How can a small helical protein grip a β-sheet whose surface mixes small side chains, aromatic rings and polar groups? It must cover the nonpolar patches without stranding polar atoms away from water or another hydrogen-bond partner. That is the problem this site on adenosylmethionine decarboxylase poses.

Target sequence: MNTSGIQSIAVKVSGSNSALLDDADGLQKLMRDIAEAAGLHHLESVTHQFSPQGISAALLLSESHIAIHTWPESGVAYIAMTTCKMLDDDKLQQIKELAAQLLGAKNIIMKEMTL

Starting minibinder, 68 residues: NREARLFISITFHDAYIAIQQYYGDNDDDKEKYEKYISQYESIKKEIETSDDDEYLLRLLHDFTFEIL

A model of the two together, with the target as the first chain:
């Protein structure tokens, strides 16, 4: 029997619209949508707005977290998720599509590992 | 601030994951991997010794972009 693992997911998003990447409310909504797709419930959120632009934000979940970091002038975002609930390929694809849709991404690279 | 320190910890963890995911198992990237791990360890010391949370968040934000 496998011990329950920890899954870490890293998503690099490129070619995104700069306004969407500097929209804190939109980024928090994306993280909530990802949590819902993963079947996880959030407890609280934090957001940090950098000057002149760029955001780091996190959504704290009961068993994990989701974070997003953005560089609007470069059109780049990095989404990180660490969870005790192992997500299958269908869920990973759904998360990838949510990020692409909400951020208007031209390119997305997702990697995952079991720790 | 406790909330900020938790956020710094999360962001620090996320940088480590980025290093592992993008460079961890690729011999062609060994030089970058070792560079970023060294920087990661240096940042760990700054997190342990600084009480300037905004500085730490900016440092981690810049570091993460460099990794990507």
């Amino acid at each position: 029997m496998n011990t329950s693992g920890i899954q870490s997911i890293a998503v690099k998003v490129s070619g995104s619209n700069s306004a969407l990447l500097d929209d804190a409310d939109g980024l928090q909504k994306l993280m909530r949508d990802i949590a819902e797709a993963a079947g996880l419930h959030h407890l609280e959120s934090v957001t940090h707005q950098f000057s002149p632009q760029g955001i780091s934000a996190a959504l704290l979940l009961s068993e994990s977290h989701i974070a997003i970091h953005t560089w609007p002038e470069s059109g780049v975002a990095y989404i990180a998720m660490t969870t005790c609930k192992m997500l299958d390929d269908d869920k990973l694809q759904q998360i990838k599509e949510l990020a692409a849709q909400l951020l208007g991404a031209k390119n997305i690279i997702m990697k995952e590992m079991t720790l | 601030n406790r909330e900020a320190r938790l956020f710094i910890s999360i962001t620090f963890h996320d940088a480590y994951i980025a290093i592992q995911q993008y460079y961890g198992d690729n011999d062609d990237d060994k030089e970058k991997y070792e560079k970023y791990i060294s920087q990661y360890e240096s940042i760990k010391k700054e997190i342990e010794t600084s009480d300037d949370d905004e500085y730490l968040l900016r440092l981690l934000h810049d570091f993460t972009f460099e990794i990507l």

All structures and binding changes here are computed predictions, not measurements. The binder meets the sheet mainly through helices 1 and 3. Each trial makes substitutions in the working design, the best binder so far, and is judged against it.

## Trial 1: F7A, I17L, R58T

Q: Gain, loss or no change from F7A, I17L and R58T?

A: A large predicted loss, so the starting design stays. On binder helix 1, Phe7 covers target Val46 and Ser56 through Ala58. Alanine gives up Val46 and Ala58, though its backbone hydrogen-bonds to target His69. Binder residue 17 moves from target Ser8 to Leu115, while on helix 3, Thr58 loses arginine's hold on target Phe50 and Ser51. The whole binder shifts, and no single substitution can be blamed.

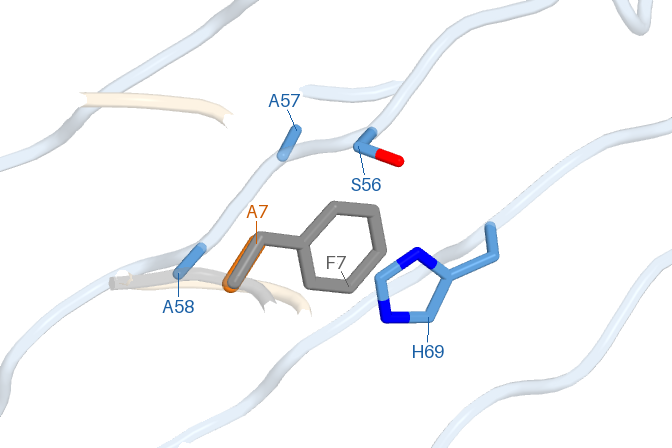
F7A, with the old binder laid onto the new pose, showing the old side chain in gray, the new in orange, and target Ser56, Ala57, Ala58 and His69 in blue. Each close-up shows one of several predicted models, with close polar atoms joined by dashes; the text follows the consensus of the predictions, so the two can differ.

## Trial 2: Q21Y, T64V, L68Y

Q: Does the Q21Y, T64V, L68Y variant bind less or more avidly than the working design?

A: Less avidly, by prediction, and it is set aside. Binder Tyr21 adds a hydrogen bond to the backbone of target Met113 but leaves Lys111 and Glu112. Binder Val64 keeps threonine's contacts. At the binder's tip, Tyr68 trades target Trp71 and Tyr78 for Val76 and the Val13 backbone. The new hydrogen bonds may not repay the lost packing.

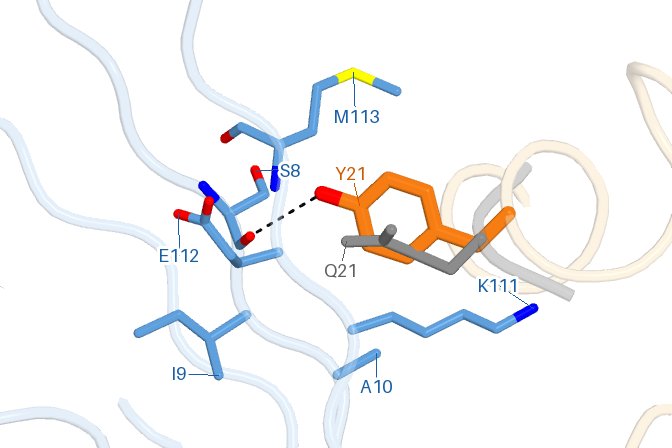
Q21Y beside target Ser8, Ala10, Lys111, Glu112 and Met113.

## Trial 3: I10Y, H61I

Q: Tighter or looser binding after I10Y and H61I?

A: Far looser in the prediction, so neither is kept. His61, on binder helix 3, sits against target Phe50, His69 and Trp71 and hydrogen-bonds to Ser56, Trp71 and the Thr70 backbone. Isoleucine, with no polar side-chain atoms, retains only the packing against Phe50 and His69. That plausibly matters, although binder Tyr10, which keeps target His65 and adds Leu60, may share responsibility.

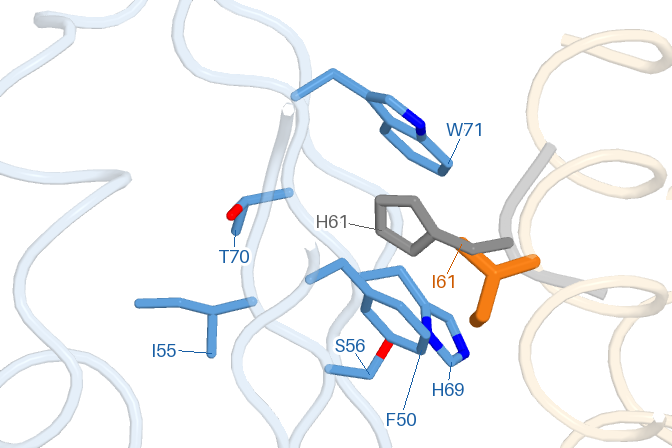
H61I among target Phe50, Ser56, His69, Thr70 and Trp71.

## Trial 4: T64N

Q: Would T64N make the binder hold the target any differently?

A: No, predicted binding is essentially the same, and Thr64 stays. Either side chain on binder helix 3 rests against target Trp71 and Tyr78, suggesting that these rings accept more than one small polar neighbour.

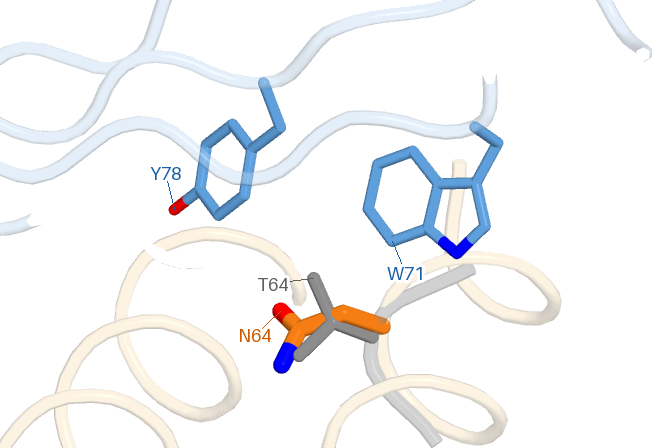
T64N beside target Trp71 and Tyr78.

## Trial 5: I10H, H61I

Q: How do I10H and H61I affect recognition of the target?

A: Predicted recognition suffers greatly, and the pair is dropped. Binder Ile10 ordinarily lies against target His65, while binder His61 supplies hydrogen bonds that isoleucine cannot. The variant cannot be placed reliably on the target, so its contacts are unknown.

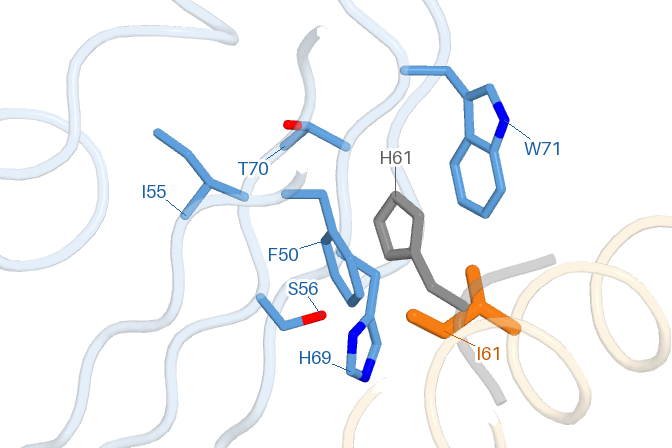
H61I with target Phe50, Ile55, Ser56, His69 and Trp71.

## Trial 6: D14L, H61L

Q: Gain, loss or no change from D14L and H61L?

A: A large computed loss, leaving the working design unchanged. Leucine can reproduce neither the hydrogen bond from binder Asp14 to target His65 nor those of binder His61. No dependable bound arrangement emerges, so this explanation rests on chemistry alone.

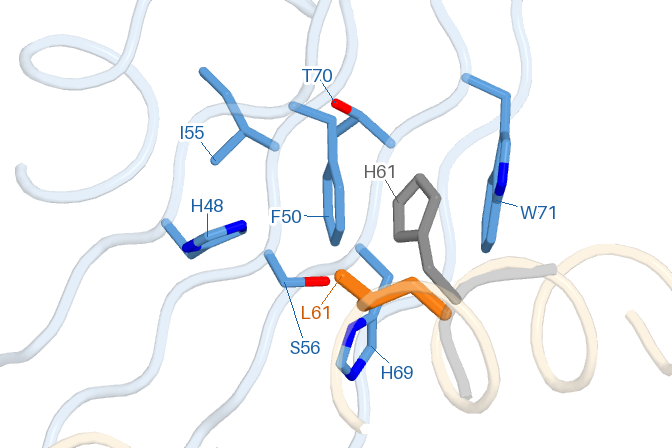
H61L, with the variant laid onto the earlier design's pose, near target Phe50, Ser56, His69 and Trp71.

## Trial 7: D14M, Y22L

Q: Tighter or looser after D14M and Y22L?

A: Tighter, as modelled, and both enter the working design. On binder helix 1, Met14 gives up aspartate's hydrogen bond to target His65 but spreads across Ala67, Ile68, His69, Tyr78 and Ala80. A flexible nonpolar chain probably suits these alanines and rings better than a charge does. Binder Leu22 only grazes target Lys111, whereas tyrosine lies against both Ala10 and Lys111. The two contributions cannot be separated.

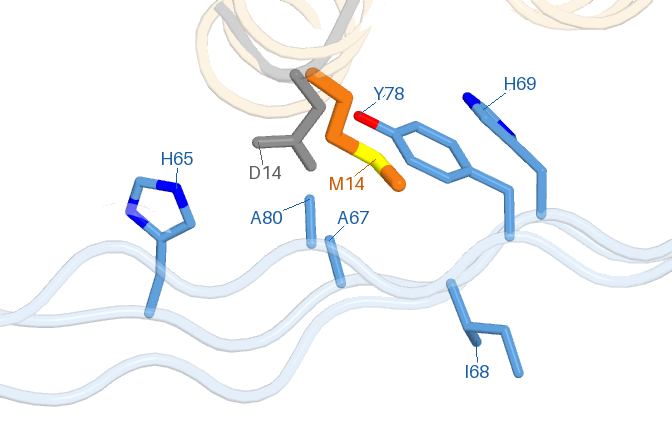
D14M with target His65, Ala67, Ile68, His69, Tyr78 and Ala80.

## Trial 8: F7L

Q: Would F7L leave binding any different?

A: Essentially no different, by prediction, so Phe7 remains. Binder Leu7 still reaches target Val46, Ser56 and Ala57, though no longer His48 or Ala58. An aromatic ring appears dispensable for covering this stretch of sheet.

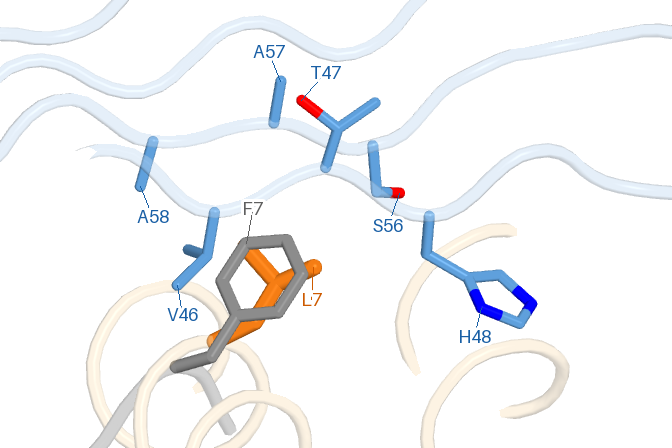
F7L against target Val46, His48, Ser56, Ala57 and Ala58.

## Trial 9: Q21W, H61L

Q: What do Q21W and H61L do to recognition?

A: Predicted recognition looks much the same, and neither is carried forward. Binder Leu61 loses histidine's hydrogen bonds to target Thr70 and Trp71. Binder Trp21 gives up glutamine's bond to the target Ser8 backbone but lies broadly over Ala10 through Lys12, Tyr78, Ile109 through Lys111, and Met113. A gain at one position may be cancelling a loss at the other.

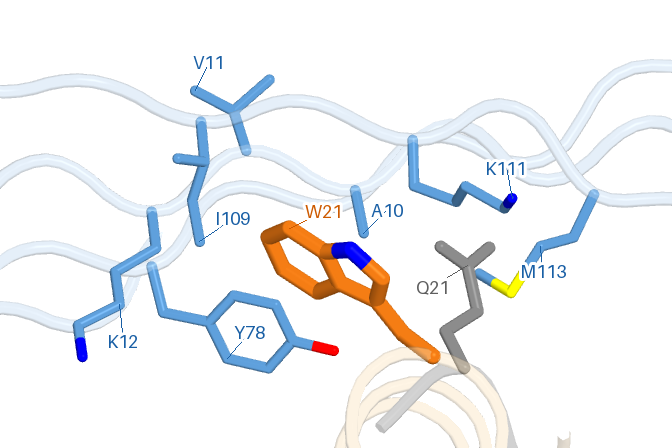
Q21W with target Ala10, Val11, Lys12, Tyr78, Ile109, Lys111 and Met113.

## Trial 10: R58F, H61N

Q: Gain, loss or no change from R58F and H61N?

A: A heavy predicted loss, and both are discarded. Phenylalanine cannot make binder Arg58's hydrogen bond to the target Ser51 backbone. Asparagine is polar but lacks the ring that binder His61 sets against target Phe50 and Trp71. Either could matter, but the variant's placement is too uncertain to tell.

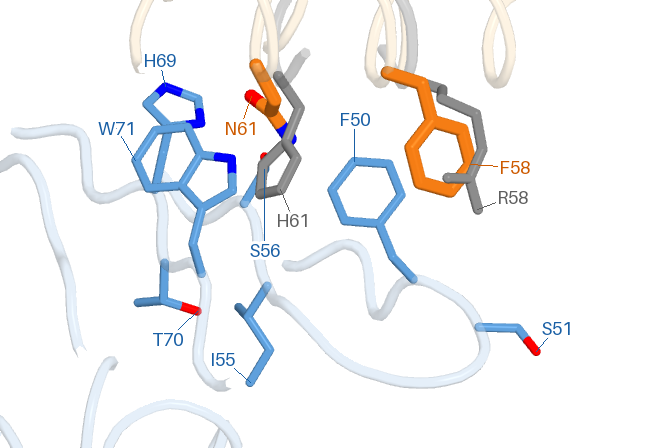
H61N and R58F near target Phe50, Ser51, His69, Thr70 and Trp71.

## Trial 11: F7S, M14F, L68Q

Q: Tighter or looser after F7S, M14F and L68Q?

A: Neither, really, in the prediction, so the working design stands. Binder Ser7 merely brushes target Val46 and Ser56, and binder Gln68 keeps target Tyr78 but loses Trp71 and Lys12. Binder Phe14 keeps target Ala67 and Ala80 while shifting toward His65, Met81 and Thr82. That packing, with a new salt bridge from binder Arg2 to target Glu44, may offset the losses.

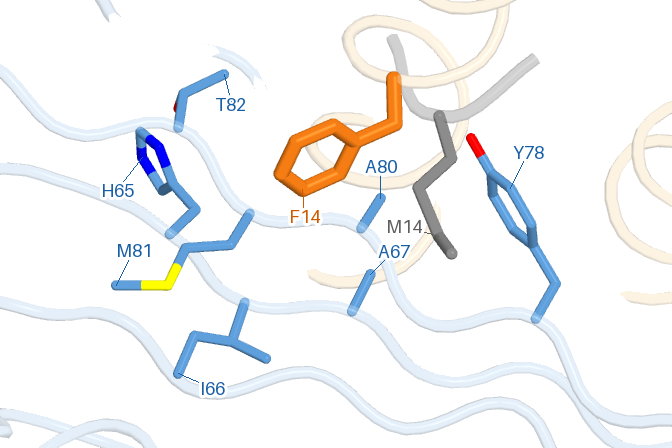
M14F among target His65, Ala67, Tyr78, Ala80, Met81 and Thr82.

## Trial 12: A18L

Q: Does the A18L variant bind less or more avidly?

A: Less avidly, as computed, so Ala18 stays. This alanine on binder helix 1 touches target Tyr78 and hydrogen-bonds to it through the backbone. Leucine keeps the contact but loses the bond, and binder Met14 slips off target Ile68 and His69. The extra bulk probably disturbs the helix's close seating on the sheet.

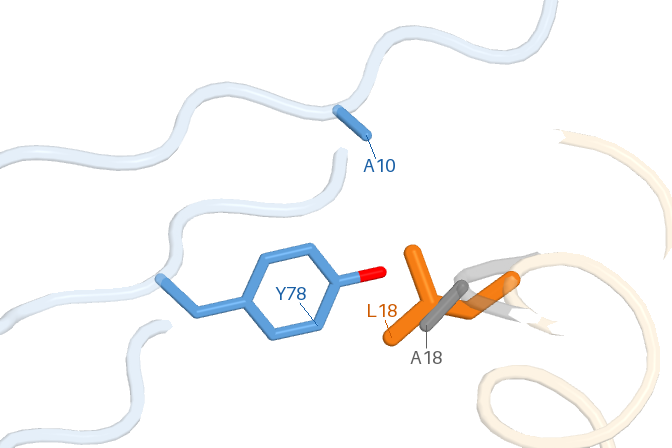
A18L beside target Ala10 and Tyr78.

## Trial 13: E3W, M14L, H61S

Q: Tighter or looser after E3W, M14L and H61S?

A: Much looser, by prediction, and none is adopted. Tryptophan replaces binder Glu3 beside target Val46, and leucine puts a branched chain at binder position 14. Serine is probably too short to span target Phe50, Thr70 and Trp71 as binder His61 does. Without a trustworthy complex, the cause stays open.

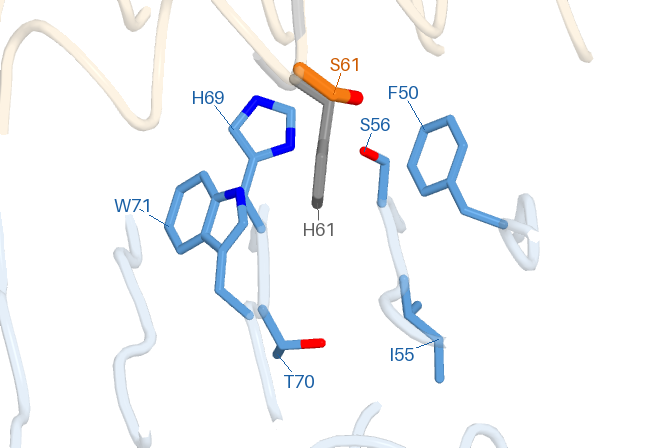
H61S, with the variant laid onto the earlier design's pose, near target Phe50, His69, Thr70 and Trp71.

## Trial 14: Q21I

Q: Would Q21I make the binder hold the target any differently?

A: Yes, more strongly in the prediction, and Ile21 joins the working design. Near the end of binder helix 1, glutamine touches target Lys111 and hydrogen-bonds to the Ser8 backbone. Isoleucine forfeits that bond and nestles against target Lys111, Glu112 and Met113. Even charged residues offer nonpolar surface, and packing here apparently outweighs the lost bond.

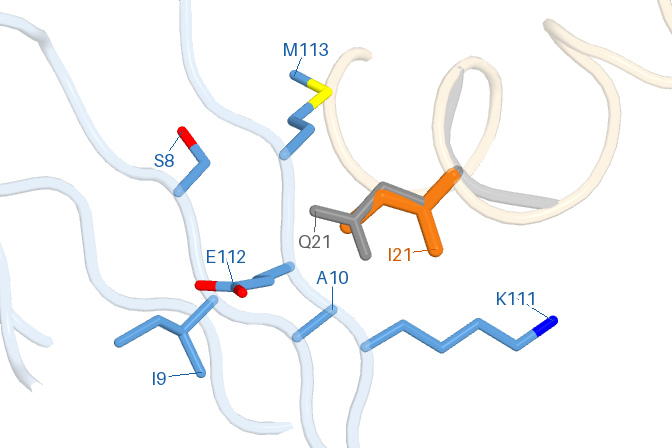
Q21I beside target Ser8, Lys111, Glu112 and Met113.

## Trial 15: M14L, I21W, F65W

Q: How does recognition respond to M14L, I21W and F65W?

A: Predicted recognition improves, and all three are carried forward. Binder Trp21 keeps target Lys111 and Met113 and extends over Ala10, Val11, Lys12, Tyr78 and Ile109. Binder Leu14 retains target Ala67, Tyr78 and Ala80 but releases Ile68 and His69. On binder helix 3, Trp65 meets target Trp71, Ser74 and Val76, just as phenylalanine does. A broad ring bridging several strands is an attractive explanation, but this trial does not isolate it.

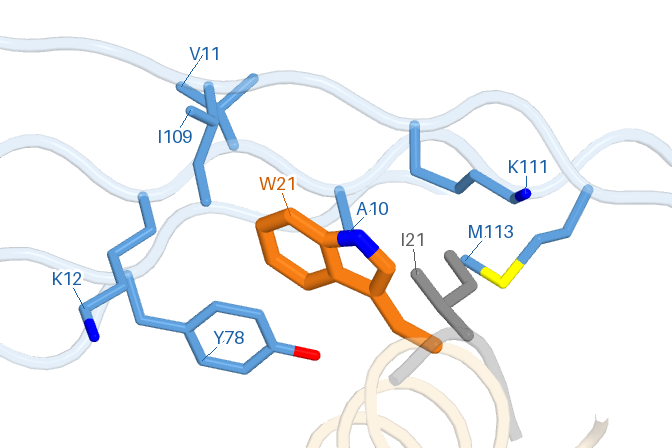
I21W over target Ala10, Val11, Lys12, Tyr78, Ile109, Lys111 and Met113.

## Trial 16: F7M, I17Y, W65Y

Q: Gain, loss or no change from F7M, I17Y and W65Y?

A: A large predicted loss, so none is kept. Binder Met7 loses target Thr47 and His48, binder Tyr17 trades target Ala80 for Thr82 and Leu115, and binder Tyr65 adds a hydrogen bond to target Ser74. Meanwhile, binder Leu14 and Ala18 both lose their backbone hydrogen bonds to target Tyr78. Bulkier Tyr17 may unseat the helix, though the other substitutions could contribute.

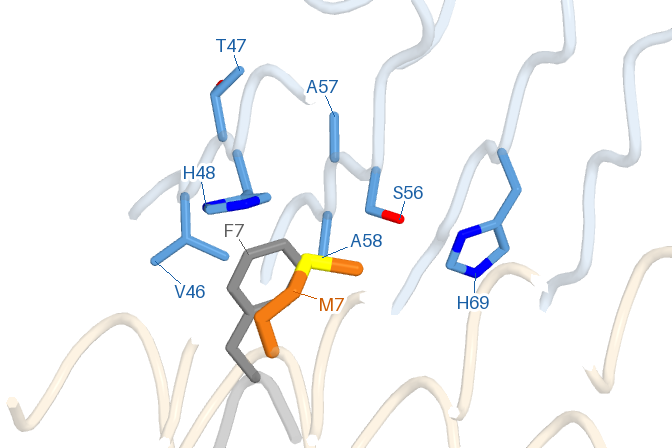
F7M against target Val46, Thr47, His48, Ser56, Ala57 and Ala58.

## What the target asks of a binder

The best design overall comes from trial 15 and is predicted to bind far better than the start, from which it differs by D14L, Q21W, Y22L and F65W.

Final sequence: NREARLFISITFHLAYIAIQWLYGDNDDDKEKYEKYISQYESIKKEIETSDDDEYLLRLLHDFTWEIL

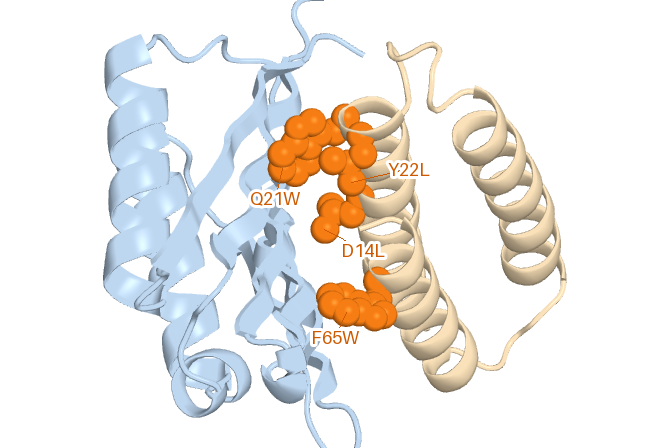
The final complex, with the target pale blue, the binder pale orange and the side chains that differ from the start as orange spheres.

Along binder helix 1, the predictions favor nonpolar coverage of the sheet. Position 14 suits leucine or methionine over target Ala67, Tyr78 and Ala80. Position 21 suits isoleucine or, as in the best design, tryptophan against target Lys111 and Met113. Between them, binder position 18 is best left as alanine, close to target Tyr78. Binder position 7 accepts phenylalanine or leucine.

On binder helix 3, they favor His61, which combines ring packing with hydrogen bonds among target Phe50, His69, Thr70 and Trp71. It is never replaced alone, but every variant lacking it fares far worse, except the one that also gains Trp21. Around it, binder Arg58 reaches the target's Phe50 and Ser51 loop, while a small polar residue at 64, an aromatic at 65 and Leu68 surround target Trp71.

The predictions argue against added bulk at binder position 18 and against giving up His61. They also suggest caution with binder Ile17, whose replacements appear only in combinations that fare far worse. At this site, an added hydrogen bond is no assurance of a predicted gain when packing is lost elsewhere.